# Case Study: A Helical Minibinder on an HTH cro/C1-Type Domain

The target is the HTH cro/C1-type domain-containing protein from *Clostridium neonatale*.

Target sequence: MSIGDNIKKYRKLNKLTQKELGEKIGKKAITVRQYESGYIEPPTSVLIKIGEVLNVPTEKLINDSGSEISLPPVTSETAKLVEKALGIVDIEYTQEEKEALALTDALDILLKRNGYDISSFTASEADLIIKNIENMVTIMANLKEKK

Starting binder sequence: SEELKRILKEIKSDLNFLFKIVDKGLMSEKEADKYLEALDELEDFVESLLEQGNEAFEERAKQYLEAVENIFKEKHPELWEYHKKLKKEKKKSQ

Structures and outcomes alike are computed, not measured: each effect was inferred by comparing how a structure prediction model rated the interfaces.

## 1. E58D

This variant carried one edit, E58D, in binder helix 3. Next to the best design so far, it was predicted to bind the target about equally well. Neither E58 nor D58 held a lasting contact with the target. The edit also kept the negative charge and shortened the side chain only slightly, which probably explains the small effect. The starting design remained the best so far.

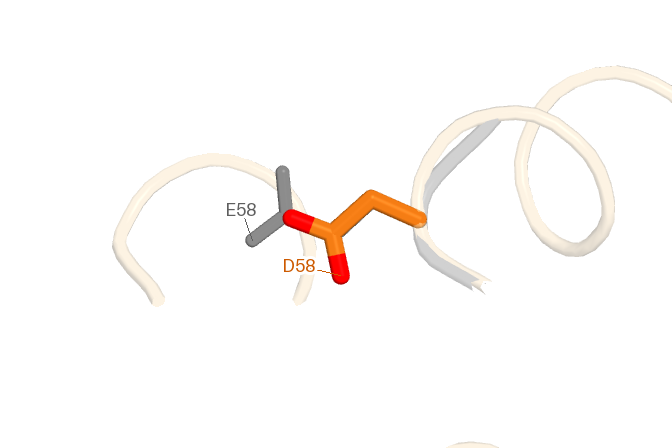
E58D, with the old side chain in gray and the new one in orange; no target residue (blue elsewhere) is close enough to be drawn. Dashes in these pictures mark polar contacts in a single prediction; the description keeps to bonds found in a majority of the models.

## 2. F19R and D44E

This variant joined F19R in helix 1 to D44E in helix 2. With both in place, the binder was predicted to underperform the best design so far. F19 had packed against target I30, R33, Q34, S37 and Y39, whereas R19 only grazed S37. E44 kept the salt bridges that D44 had made with target K8 and K12. The likelier cause is therefore the loss of a large aromatic side chain at 19, though the pair was not separated. Neither edit was carried forward.

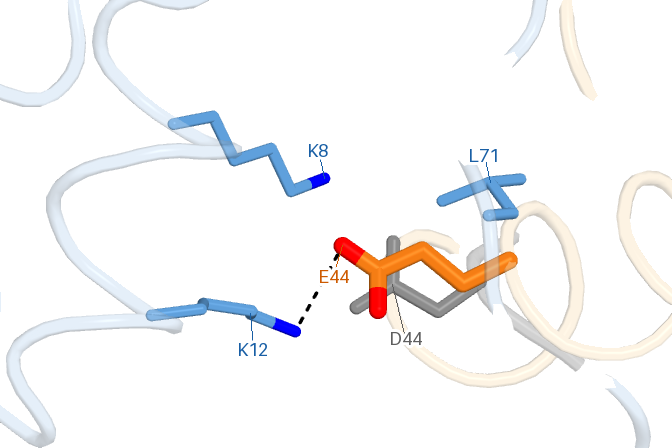
D44E beside target residues K8, K12 and L71.

## 3. E41L

The single edit here was E41L, in helix 2. Under it, interaction with the target was predicted to be largely unaffected. E41 had packed on target A85; L41 made only light contact with L81, V82 and A85. Leucine suits these nonpolar neighbors better than a charged side chain does, but contact this slight may be worth little. The best design so far kept E41.

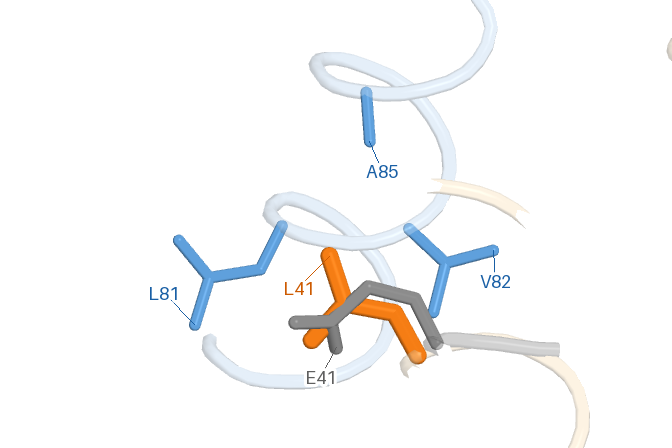
E41L beside target residues L81, V82 and A85.

## 4. E47K, E51P, F57L and R60L

Four edits came together: E47K and E51P in helix 2, F57L and R60L in helix 3. Bearing them, the binder was predicted to bind the target far less strongly. Before the change, E47 formed a salt bridge with target K8, E51 hydrogen-bonded to S124 and to the backbone of L71, F57 packed on Y93, E97 and L101, and R60 paired with E97. The model could not place the variant reliably, so there are no new contacts to interpret and no single edit can be blamed. All four were dropped.

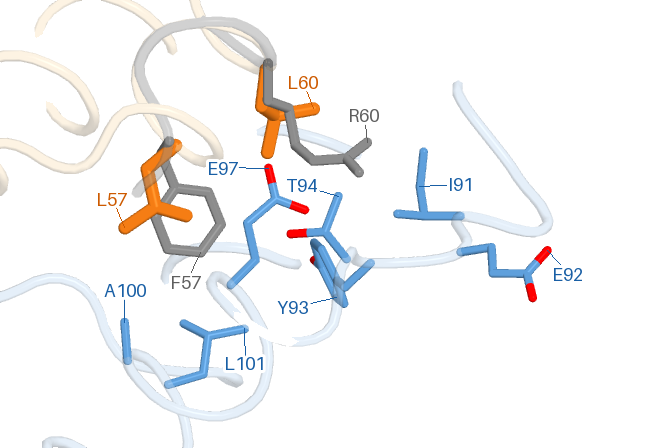
F57L and R60L, laid onto the earlier design's pose, near target residues I91, E92, Y93, T94, E97, A100 and L101.

## 5. L36M, D40E, L42Q and D44S

This variant changed four helix 2 positions: L36M, D40E, L42Q and D44S. The predicted verdict was reduced binding. M36 kept the packing of L36 on target I30 and R33, and E40 kept the salt bridge with R33 while adding a hydrogen bond to Q18. Residue 42 stayed at the margin. S44, however, offered K8 and K12 hydrogen bonds in place of D44's salt bridges. Losing that negative charge beside two lysines may account for the result, although the edits were not tested apart. The best design so far was unchanged.

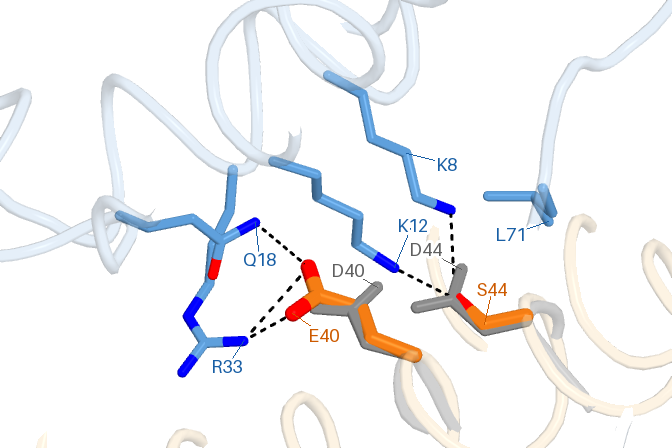
D44S and D40E beside target residues K8, K12, Q18, R33 and L71.

## 6. F57D

One edit was made, F57D, in helix 3. Relative to the best design so far, it was predicted to make the interaction with the target much weaker. F57 had packed on target Y93, E97 and L101. D57 lost that packing and set a negative charge close to E97, also negative. The neighboring R60 lost its salt bridge with E97 and its hydrogen bond to the backbone of E92. Repulsion between like charges, added to the lost nonpolar contact, is a reasonable explanation. F57 was retained.

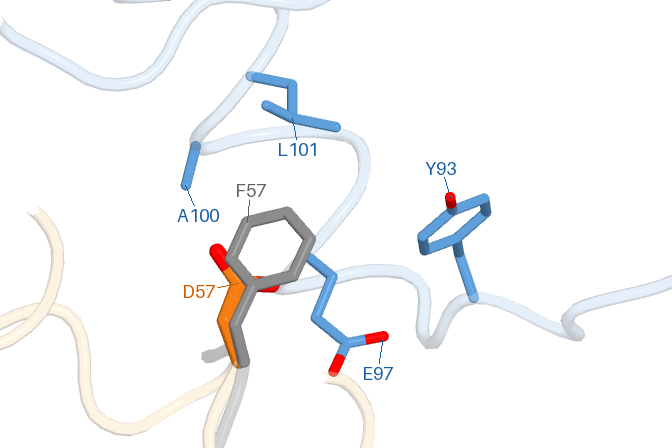
F57D beside target residues Y93, E97, A100 and L101.

## 7. D33V and F45Y

Two helix 2 edits were paired, D33V and F45Y. Next to the best design so far, this variant was predicted to bind the target worse. V33 could not form the salt bridge D33 had made with target R33, but the binder's E37 took up that partner. Y45 packed on V74 and V82, just as F45 had. The contacts do not settle the cause; one possibility is that tyrosine's polar hydroxyl is poorly suited to nonpolar surroundings. Neither edit was kept.

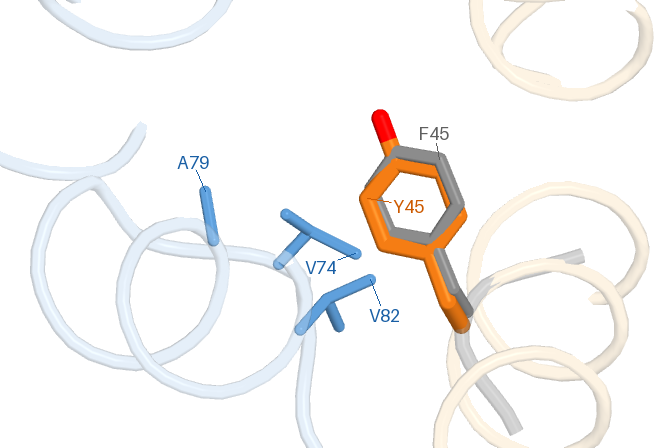
F45Y beside target residues V74, A79 and V82.

## 8. K20R

The edit was K20R, in helix 1. Under this variant, interaction with the target was predicted to be essentially unaffected. Both K20 and R20 only skimmed target Y39. With the positive charge preserved and so little contact at stake, a small effect is what one would expect. The best design so far kept K20.

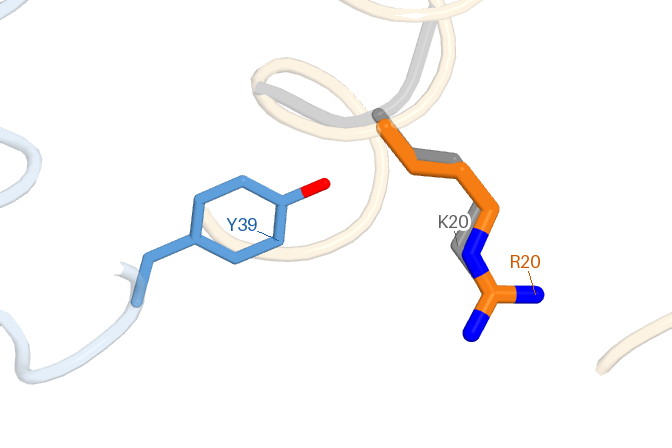
K20R beside target residue Y39.

## 9. E51Q

The edit was E51Q, near the end of helix 2. Bearing it, the binder was predicted to bind the target more strongly. E51 had hydrogen-bonded to S124 and to the backbone of target L71, and had packed on A123 and S124. Q51 hydrogen-bonded instead to the backbone of I69, still packed on A123, and made a hydrogen bond to S124 through its own backbone. E47 lost its salt bridge with K8 in the same model. E51 had no positively charged partner, so a neutral side chain may fit this spot at less cost. E51Q was carried forward.

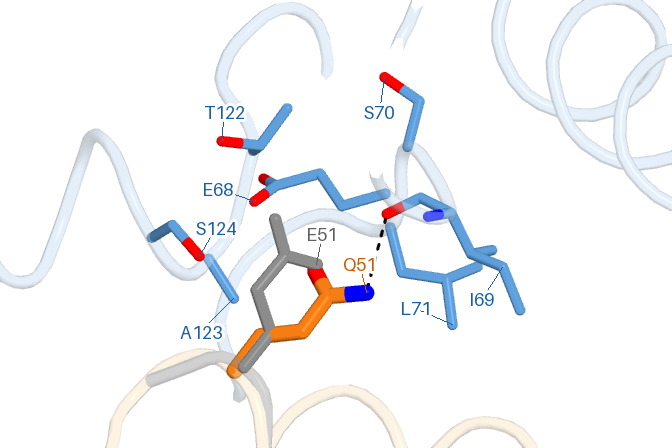
E51Q beside target residues E68, I69, S70, L71, T122, A123 and S124.

## 10. E41L, F57M, A67H and V68F

Added to E51Q were E41L in helix 2 and F57M, A67H and V68F in helix 3. The predicted verdict was improved binding. L41 again made only light contact with L81, V82 and A85. M57 kept the packing on E97 and L101 but not on Y93. H67, where alanine had made no lasting contact, packed on L86 and I88 and hydrogen-bonded to the backbone of L86; F68 packed on L86, as V68 had. Larger side chains at 67 and 68 may have helped, but the four edits were not separated. All four joined the best design so far.

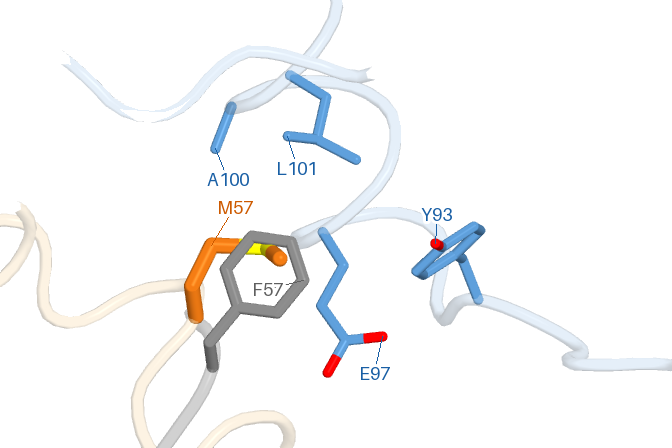
F57M beside target residues Y93, E97, A100 and L101.

## 11. Q52S and E58D

This variant combined Q52S, in the loop after helix 2, with E58D in helix 3. With both in place, the binder was predicted to outbind the best design so far. Q52 had packed on target A123, while S52 hydrogen-bonded to D127. Residue 58 again lacked a lasting contact, and E47 regained its salt bridge with K8. Because E58D alone had made little difference in the starting design, the small polar serine is the likelier contributor, though it was not tested by itself. Both edits were carried forward.

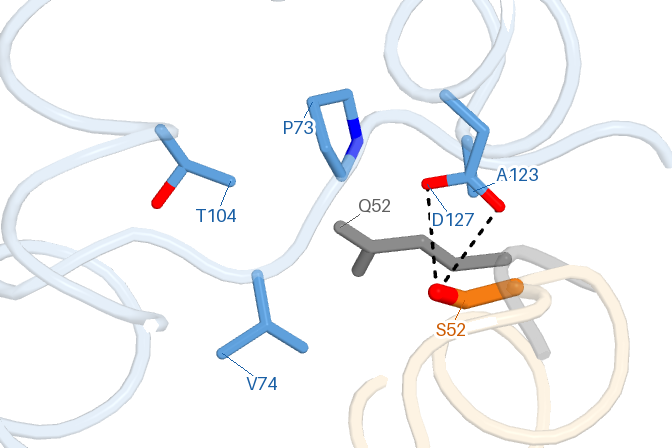
Q52S beside target residues P73, V74, T104, A123 and D127.

## 12. F19R, D23I, Q51M and Y64R

Four edits were combined: F19R and D23I in helix 1, Q51M in helix 2 and Y64R in helix 3. Relative to the best design so far, they were predicted to make the interaction with the target much weaker. R19 lost the packing of F19 and lay close to target R33, which carries the same charge. I23 still packed on Y39 but lost D23's hydrogen bond to it. M51 packed on S70 and L71. R64 gained a salt bridge with E83 but no longer packed on V82. The clash of charge at 19 is a plausible contributor, not an isolated one. None of the four was kept.

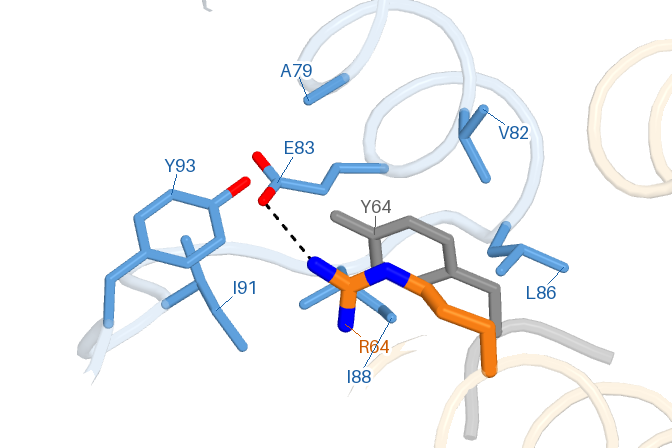
Y64R beside target residues A79, V82, E83, L86, I88, I91 and Y93.

## 13. D23E, A38E, D44F and R60K

This variant held D23E in helix 1, A38E and D44F in helix 2, and R60K in helix 3. Next to the best design so far, it was predicted to bind the target worse. E23 kept both the packing and the hydrogen bond to Y39, and K60 kept its salt bridge with E97. E38 packed on A85 and L86. F44 packed on L71, P72 and T78 but gave up D44's salt bridges with K8 and K12. That loss of charge pairing may be the main cost, although the edits were tested only as a group. The best design so far stood.

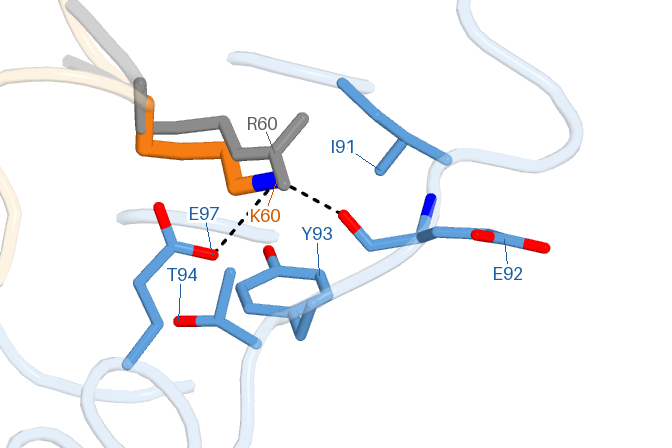
R60K beside target residues I91, E92, Y93, T94 and E97.

## 14. E47D and Q51M

Two helix 2 edits were made, E47D and Q51M. Under this variant, interaction with the target was predicted to be about unaffected. D47 still packed on L71 but lost E47's salt bridge with K8. M51 exchanged Q51's hydrogen bond to the backbone of I69 for packing on S70 and L71, plus a hydrogen bond from its own backbone to S124. The binder's D44 still paired with K8, which may have softened the loss at 47. Neither edit was adopted.

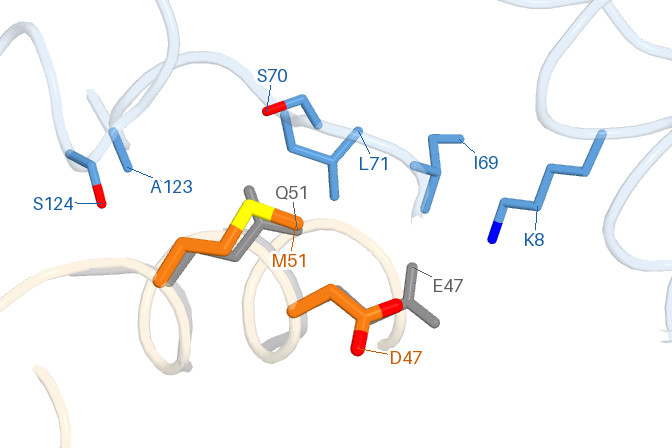
Q51M and E47D beside target residues K8, I69, S70, L71, A123 and S124.

## 15. D33T

The edit was D33T, in helix 2. Bearing it, the binder was predicted to bind the target with about the same strength. T33 made no lasting contact, so D33's salt bridge with target R33 was lost. The binder's E37 formed one with R33 instead, and this substitute charge probably explains the small effect. D33 was retained.

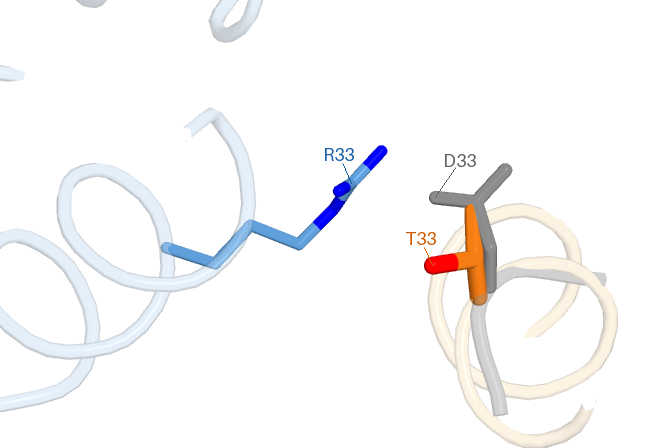
D33T beside target residue R33.

## The final design

The best design overall was the variant from trial 11, which carries E41L, E51Q, Q52S, F57M, E58D, A67H and V68F. It was predicted to bind far better than the starting design.

Final binder sequence: SEELKRILKEIKSDLNFLFKIVDKGLMSEKEADKYLEALDLLEDFVESLLQSGNEAMDERAKQYLEHFENIFKEKHPELWEYHKKLKKEKKKSQ

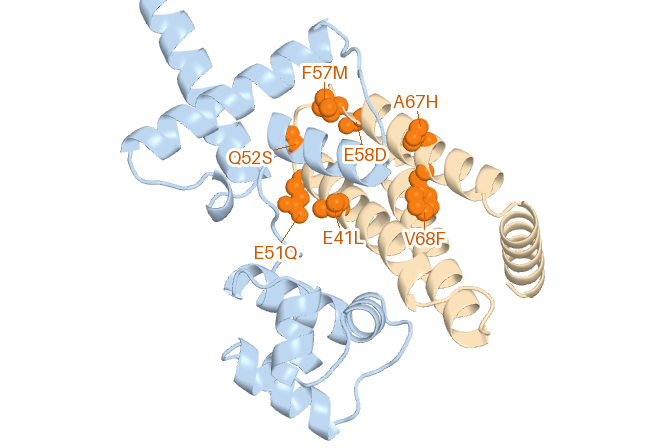
The whole final complex, with the target in pale blue, the binder in pale orange and the side chains that differ from the start as orange spheres.

## What this target wants from a binder

The predictions favor a large aromatic side chain at 19, packed around target I30, R33 and Y39. Arginine there appeared only in variants that fared worse, though always with other edits. They also favor an acid at 44, facing K8 and K12: serine and phenylalanine both came in weaker groups, while glutamate kept the salt bridges.

Position 57 needs a nonpolar side chain. Methionine was accepted within an improved group, and aspartate, tested alone beside E97, was strongly disfavored. Nearby, a positive charge at 60 can pair with E97. Histidine at 67 and phenylalanine at 68 suit the nonpolar surface of L86 and I88, though their separate shares are unknown.

At 51, neutral glutamine was favored over glutamate, and methionine seemed tolerable. Serine at 52, near D127, is promising but was not isolated. Positions 20, 33, 41 and 58 tolerated the single edits tried there, so they offer room for change more than a source of strength.

Above all, the predictions advise against placing a charge beside its like, whether positive near R33 or negative near E97, and against giving up the acid that faces the two lysines.